# Fitting an antibody to a phage helix-turn-helix protein

A tyrosine on a loop of the target sat among side chains from all three binding loops of an antibody's heavy chain. The target was a helix-turn-helix DNA binding domain protein from an unclassified member of the Caudoviricetes, the tailed phages.

Target sequence: MNDEVRVPVAPYCDYCNREAFYRVKLTSDCDSWANLCGLHYRTIKNAQWRPFKRIIVLNEDGTDKIRMDPDYDL

Starting antibody variable domains: VH: QVQLQQPGAELVKPGASVKLSCKASGYTSDNYLMNWVKQRPGQGLEWIGNVFPAAGETNYNEKFKNKATLTVDTSSSTAYMQLSSLTSDDSAFYYCVRYEPPFKWYWGQGTLVTVSA VL: EIVMTQAAPSVPVTPGESVSISCRSSKSLSRYKDDIRLNWFLQRPGQSPQLLIYRASNRYSGVPDRFSGSGSETAFTLRTSRVEAEDVGVYYCMQNFQSPYTFGSGTKLELK

Predicted starting complex, target first:
């Protein structure tokens, strides 16, 4: 479905310089997806109630890179 | 649309401090970064820093970290920048600049700070 | 810190001409090809800056379609076709890729 997006490199969070783990539609604009780190995903009002996708970073061989969101428990 | 209200001018003495305000009106959200930008008359733009109210985070340009203190009062939708130990080098326009990711930038009209004995 | 360079301090134009304004960055402004953190602002005389272009090539709502942006990595161009009197002012590029955010020195567009 729309749960994941696969990219060759992690973009930066739109609010800081940490790697993004989530893409979230913060506005109703059709082209308006923000990249969020775990901290900002969990602290921005209503981000978790909006359409979102997990950002999966790919290794050179096309497999999923294992990444740990350091803010998972927030 | 969001509108940002800043006082037009502040006249202050060397060595003093000034606290500049930036009040947001219209439909707003807490999903923003409030940036501050300095512009000497007839010159370019310098980024001072920003504040993210929802996380209580601040980020400062190293050049200004001992000059500026950024805060926000979310209950009044007002951002503040305090400038300390004022000198003539601090005389400039100061803009609040609201960034709503992923692309919206809104500018206040600026406050002209004049540091004069 | 990322240095933003606008080589031309001013560009004289005649109404109706097309003009391009260049901006270079000392580092790439994206980690992901479609997330280019380069913005263009116009500061008209006596006014605060206003957004024209975001993410290098996207016109902000309400900006006339004669304005366009292009570029990638470290080289960026703002173009305006059929220049009008309201286009007079100083054009700044700005990166929000890495703190501290930085502006180019500005390019003044002047009618001749």
């Amino acid at each position: 479905m729309n749960d994941e997006v696969r990219v060759p490199v992690a973009p930066y969070c739109d609010y800081c310089n940490r790697e993004a783990f989530y893409r979230v539609k913060l506005t109703s604009d059709c082209d308006s997806w923000a990249n969020l780190c775990g901290l900002h995903y969990r602290t921005i009002k209503n981000a978790q109630w909006r359409p979102f996708k997990r950002i999966i970073v790919l290794n050179e061989d096309g497999t999923d890179k294992i990444r740990m969101d350091p803010d998972y428990d927030l | 649309q969001v509108q940002l209200q800043q006082p037009g001018a502040e006249l202050v003495k060397p060595g003093a401090s000034v606290k500049l305000s930036c009040k947001a009106s219209g439909y707003t959200s807490d999903n923003y970064l409030m940036n501050w930008v300095k512009q000497r008359p007839g010159q370019g733009l310098e980024w001072i820093g920003n504040v993210f109210p929802a996380a209580g985070e601040t980020n400062y340009n190293e050049k200004f970290k001992n000059k500026a203190t950024l805060t926000v009062d979310t209950s009044s939708s007002t951002a503040y920048m305090q400038l300390s130990s004022l000198t003539s080098d601090d005389s400039a326009f100061y803009y609040c600049v609201r960034y709503e990711p992923p692309f919206k930038w809104y500018w206040g009209q600026g406050t002209l700070v004049t540091v004069s004995a | 810190e990322i240095v933003m360079t606008q080589a031309a301090p001013s560009v004289p134009v005649t109404p109706g001409e097309s003009v391009s304004i260049s901006c270079r960055s000392s580092k790439s402004l994206s980690r992901y090809k479609d997330d280019i953190r380069l913005n263009w602002f116009l500061q008209r005389p006596g006014q605060s800056p206003q957004l024209l272009i975001y993410r290098a090539s996207n016109r902000y709502s309400g900006v006339p379609d004669r304005f366009s942006g292009s570029g990638s990595e470290t080289a960026f161009t703002l173009r305006t076709s059929r220049v009008e009197a309201e286009d007079v002012g100083v054009y700044y590029c700005m990166q929000n890729f890495q703190s501290p955010y930085t502006f180019g020195s500005g390019t003044k567009l002047e009618l001749k």

Antibody residues carry HC or LC for the heavy or light chain and are numbered sequentially along each. Unprefixed residues, such as that tyrosine, Y15, belong to the target. All structures and binding effects here were computed, and would need experiments to confirm them. Each candidate was compared with the parent sequence, meaning the best design up to that point.

## The heavy chain at the helix and around D29

The first candidate was HC F52L+E57D. The phenylalanine had rested against Y15, H40 and I44, while the glutamate formed a salt bridge with R18 and a hydrogen bond with H40. The pair was predicted to bind worse. Leucine kept the same neighbours, and the shorter aspartate held H40 but lost R18. Either substitution could have been responsible.

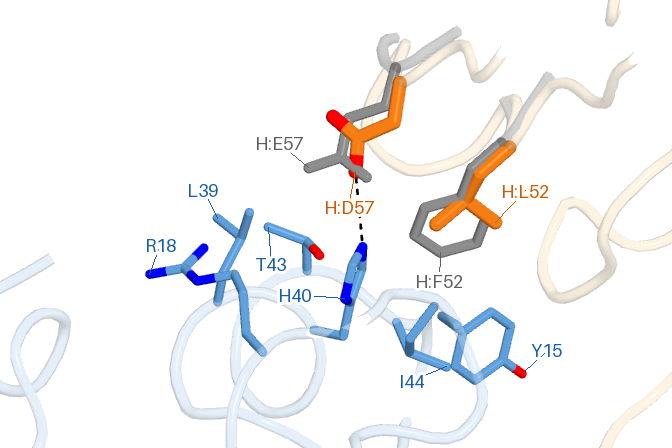
HC F52L+E57D near Y15, R18, H40 and I44, with old side chains gray, new ones orange and target residues blue. Only one of the repeated predictions is pictured each time, with dashes for its possible hydrogen bonds; the text goes by what most predictions agree on, which may be fewer bonds.

HC F103Y added a hydroxyl to a ring that only grazed D29 and S32. Predicted binding hardly changed, so the parent sequence stayed. The tyrosine hydrogen-bonded to D29 and leaned on D31, but these contacts brought no clear gain.

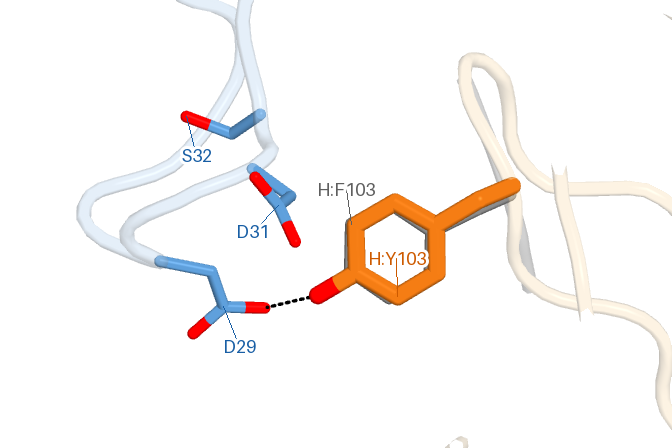
HC F103Y beside D29, D31 and S32.

HC A54P+A55I replaced two alanines, the first just brushing T43 and the second lacking a lasting partner. This candidate was expected to be a stronger binder and became the parent sequence. Proline still only brushed T43, while isoleucine reached L39 and T43 on the target's helix. Added hydrophobic contact may have helped, as may a loop stiffened by proline.

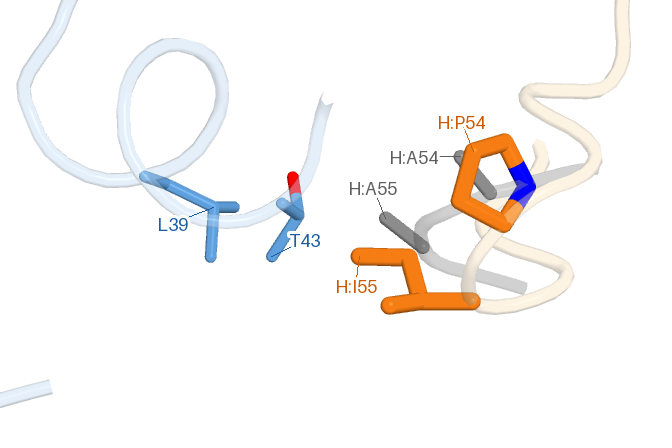
HC A54P+A55I with L39 and T43.

HC E57F put an aromatic ring in place of the glutamate paired with R18 and H40. It was predicted to be harmless, though no improvement, and was not kept. The ring settled against L39, perhaps making up for the lost polar bonds.

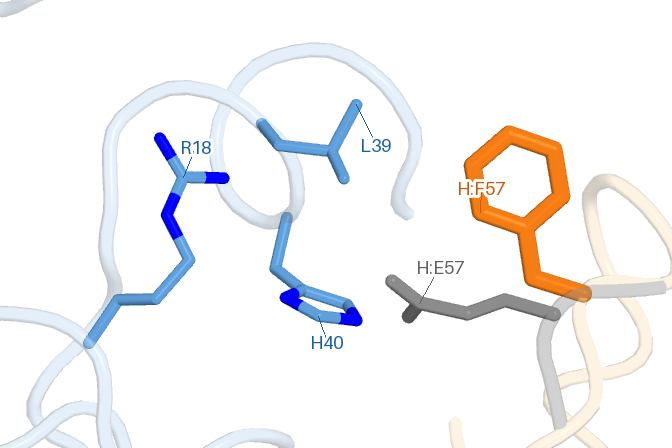
HC E57F among R18, L39 and H40.

## The Y12 loop and the helix face

LC R31L removed an arginine that lay against V9 and Y12, hydrogen-bonded to Y12 and the A10 backbone, and paired with E19. The substitution was predicted to be harmful. Leucine touched only P11, and LC R37 lost its hold on Y12 and C13. A nonpolar side chain apparently could not sustain this polar network.

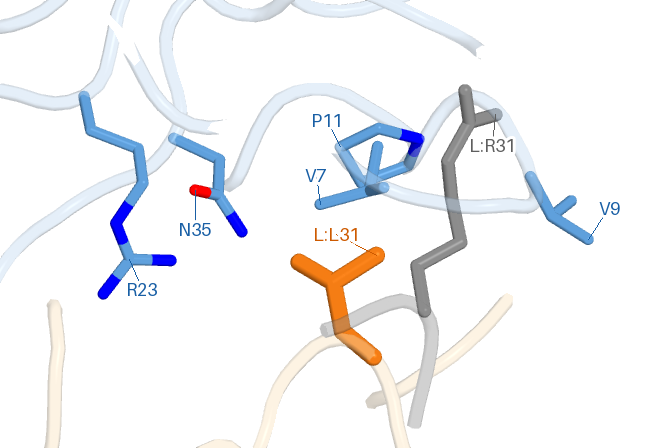
LC R31L near V9 and P11, with the old binder overlaid on the new pose.

HC I55L+K104V altered the isoleucine on L39 and T43, along with a lysine that formed a salt bridge with D29. A weaker binder was expected. Leucine retained both helix contacts, but valine found no partner, and HC E57 let go of R18 and H40. The lost charge pairs were a plausible cause, although the two substitutions were not separated.

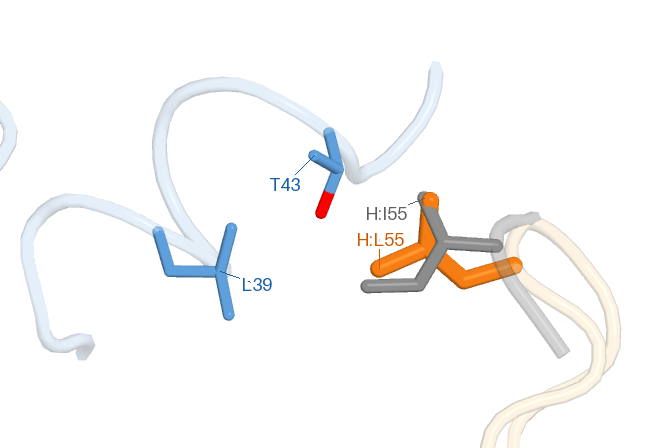
HC I55L against L39 and T43.

HC I55S exchanged the same isoleucine on L39 and T43 for a small polar residue. This candidate was predicted to bind worse. Serine made no lasting contact and HC E57 lost H40, although LC Y54 gained a hydrogen bond to D31. With HC P54 still present, the result suggested that hydrophobic bulk at HC position 55 mattered in its own right.

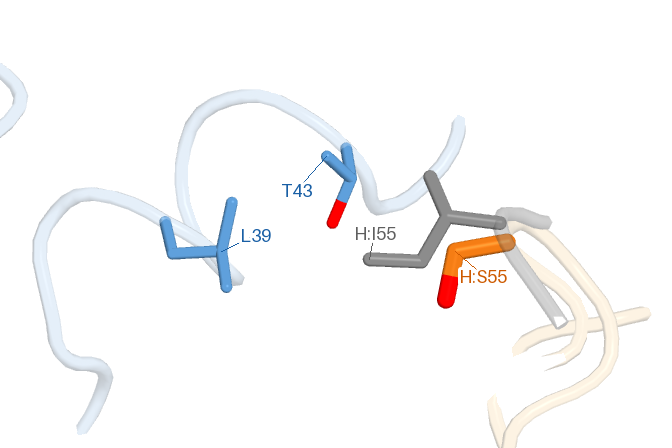
HC I55S beside L39 and T43.

HC F52L, now on its own, removed the ring lying against Y15, H40 and I44. Predicted binding was far worse. Leucine kept Y15 and H40 but missed I44, and HC I55 slipped off L39. The broad, flat ring probably filled the space between loop and helix better than a branched side chain could.

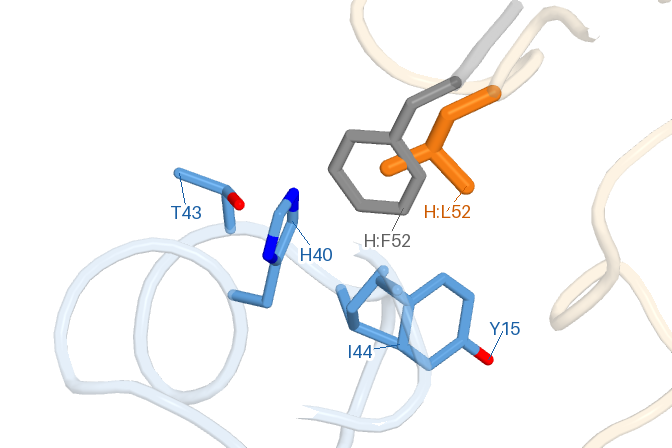
HC F52L with Y15, H40, T43 and I44.

## Around D14 and Y15

LC R37W replaced an arginine that rested on Y12, hydrogen-bonded to the Y12 and C13 backbone, and paired with D14. The result was expected to be a much weaker binder. Tryptophan merely lay against D14, while LC R31 lost its bonds to Y12 and E19, and LC F97 its bond to N17. The bulky, uncharged ring seemed to unsettle its neighbours as well as forfeiting the salt bridge.

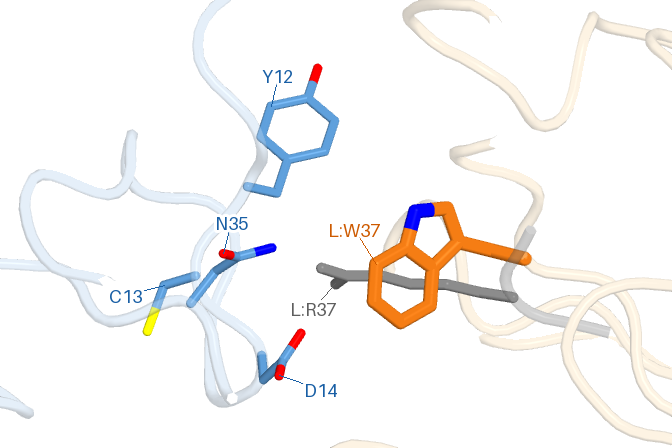
LC R37W next to Y12, C13 and D14.

HC N31Y enlarged an asparagine that touched I44 and used its backbone to hydrogen-bond with Y15. It was predicted to be harmful. Tyrosine preserved those interactions, reached L26 and R50, and hydrogen-bonded to R50. The local gains did not explain the outcome, but HC K104 lost its salt bridge with D29, which may have outweighed them.

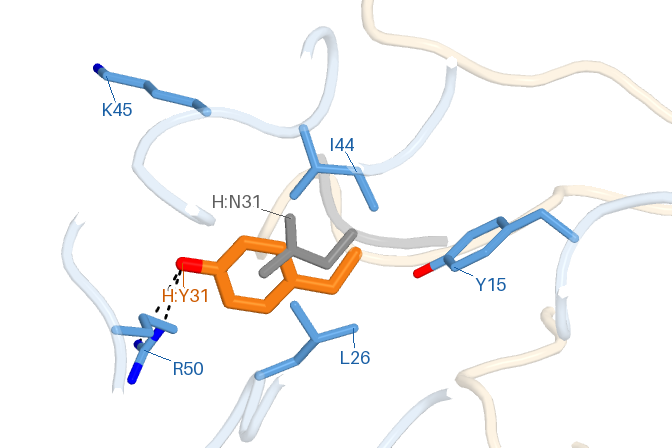
HC N31Y among Y15, L26, I44 and R50.

LC D35I+F97R changed an aspartate close to the similarly charged D14, and a phenylalanine that touched Y12 and bonded through its backbone to N17. The combination was predicted to bind about as well as the parent sequence, which was retained. Isoleucine skimmed N35, and arginine lay against Y12 and hydrogen-bonded to it, but the N17 bond disappeared. Relief of charge repulsion may have offset that loss.

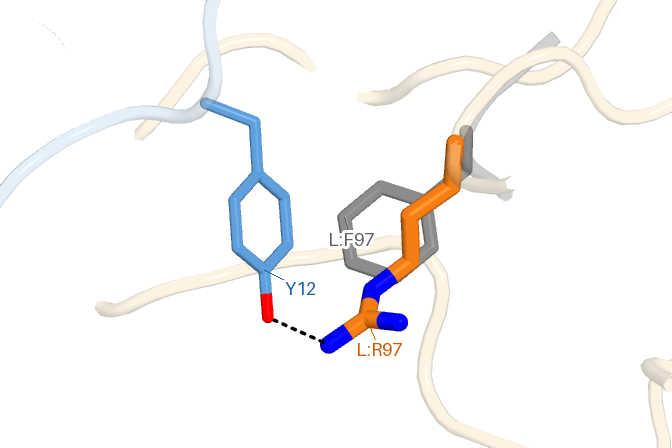
LC F97R beside Y12.

## The stretch from D29 to W33

HC P102L swapped out a proline nestled against S32 and W33. This substitution was predicted to be very harmful. Leucine kept only S32, while HC E57 lost H40 and HC K104 lost D29. Proline likely supplied both a snug fit against the tryptophan and a backbone shape that positioned other residues.

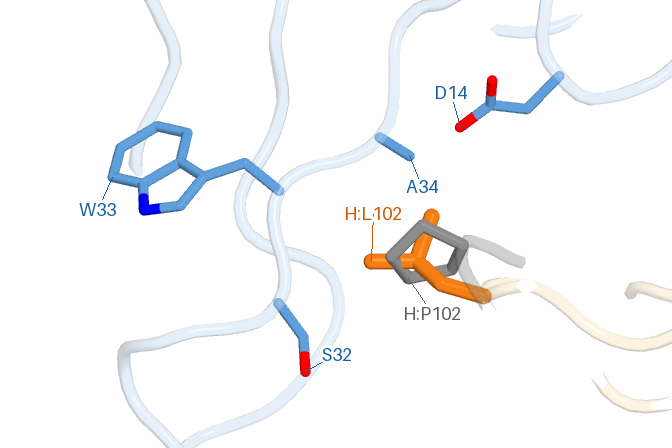
HC P102L near S32, W33 and A34.

HC F103Y returned, now in the parent sequence carrying HC A54P+A55I, where the phenylalanine made only glancing contact with C30. It was predicted to be helpful and was carried forward. The hydroxyl hydrogen-bonded to D29, a natural partner for a donor. That bond had also formed in the earlier attempt, so it could not alone explain the gain, which may have depended on the surrounding sequence.

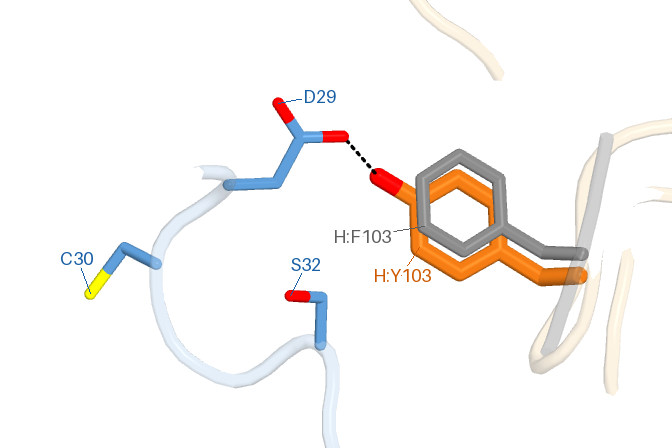
HC F103Y with D29, C30 and S32.

## The light chain along V7 to E19

LC Y32F took the hydroxyl off a tyrosine lying on V7 and P8. The substitution was predicted to be harmless, but offered no advantage and was dropped. The ring contacted P11 instead, suggesting that one nonpolar patch served about as well as the other.

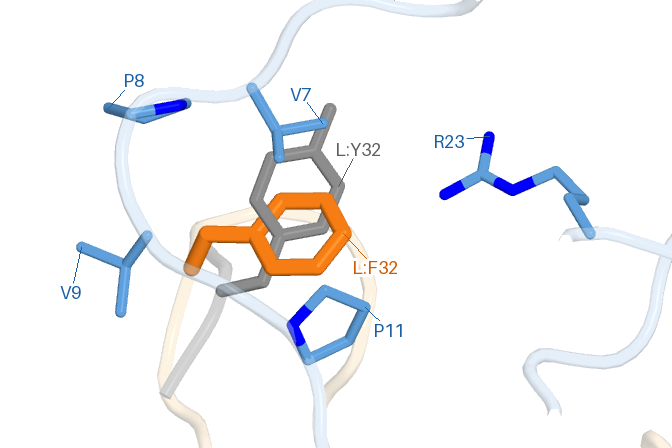
LC Y32F near V7, P8 and P11.

LC R37P put proline where arginine had engaged D14 and the backbone of Y12 and C13. The candidate was expected to be a weaker binder. Proline had no persistent contact, LC R31 shifted toward P11 and the Y12 backbone, and HC K104 lost D29. Losing arginine's charge and hydrogen bonds probably hurt here, as with tryptophan, whose bulk may have added to the damage.

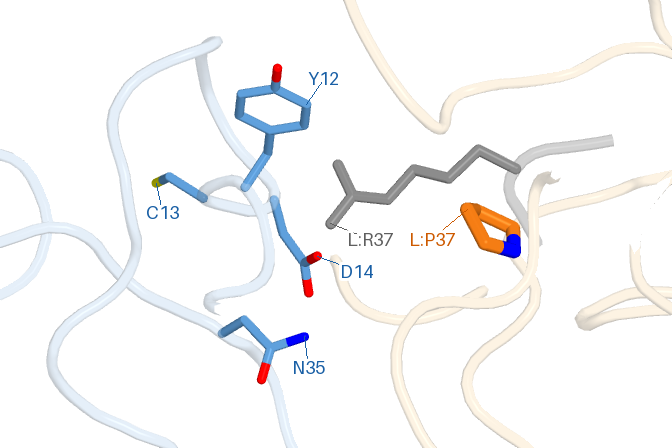
LC R37P beside Y12, C13 and D14.

LC R31F replaced the arginine that touched V9 and Y12 and bonded to E19 and the A10 backbone. It was predicted to bind worse. Phenylalanine lay against P11 and Y12, while HC N31 and HC P54 lost contact with K45 and a few heavy-chain contacts formed elsewhere. As with leucine, nonpolar packing seemed a poor exchange for arginine's polar bonds.

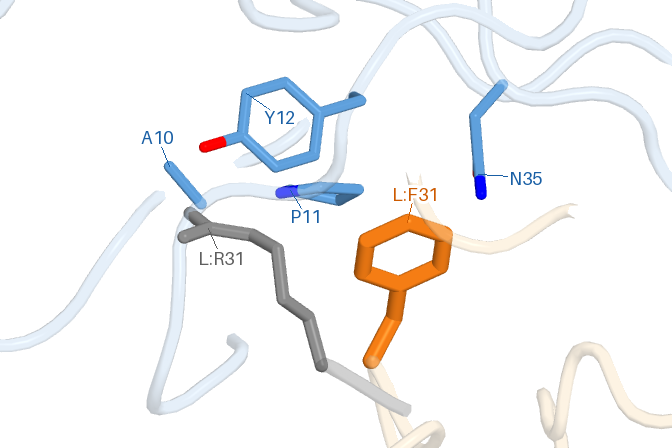
LC R31F near A10, P11 and Y12, with the old binder overlaid on the new pose.

## The interface as a whole

The best design carried HC A54P+A55I+F103Y and was predicted to bind far better than the starting antibody, with a confidently modelled interface.

Final sequence: VH: QVQLQQPGAELVKPGASVKLSCKASGYTSDNYLMNWVKQRPGQGLEWIGNVFPPIGETNYNEKFKNKATLTVDTSSSTAYMQLSSLTSDDSAFYYCVRYEPPYKWYWGQGTLVTVSA VL: EIVMTQAAPSVPVTPGESVSISCRSSKSLSRYKDDIRLNWFLQRPGQSPQLLIYRASNRYSGVPDRFSGSGSETAFTLRTSRVEAEDVGVYYCMQNFQSPYTFGSGTKLELK

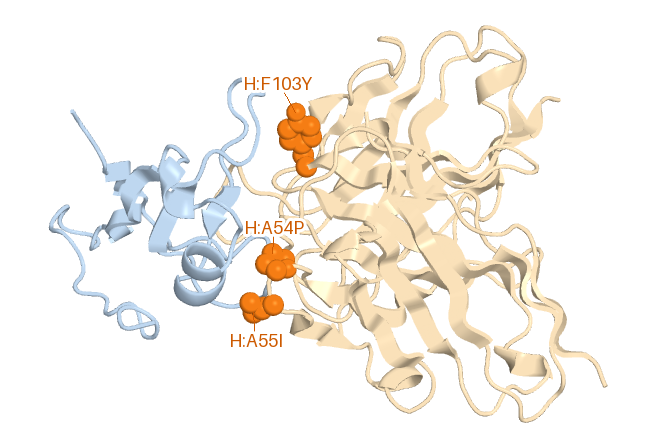
The final complex, with the target pale blue, the binder pale orange and side chains that differ from the start as orange spheres.

On the light chain, the predictions favored arginine at LC R31 and LC R37, where it could pair with E19 and D14, respectively, and donate hydrogen bonds to the target's backbone. On the heavy chain, they favored an aromatic ring at HC F52 between Y15 and the helix, a sizeable hydrophobic side chain at HC I55 near T43, and proline at HC P102 against W33. D29 was best served by a hydroxyl from HC Y103, at least alongside HC A54P+A55I, and probably by the positive charge of HC K104.

HC E57 and LC Y32 each tolerated phenylalanine. The predictions argued against making either light-chain arginine nonpolar, shrinking the hydrophobic residues facing the helix, or putting leucine at HC P102. They also disfavored tyrosine at HC N31, where extra local contacts came with a lost salt bridge elsewhere.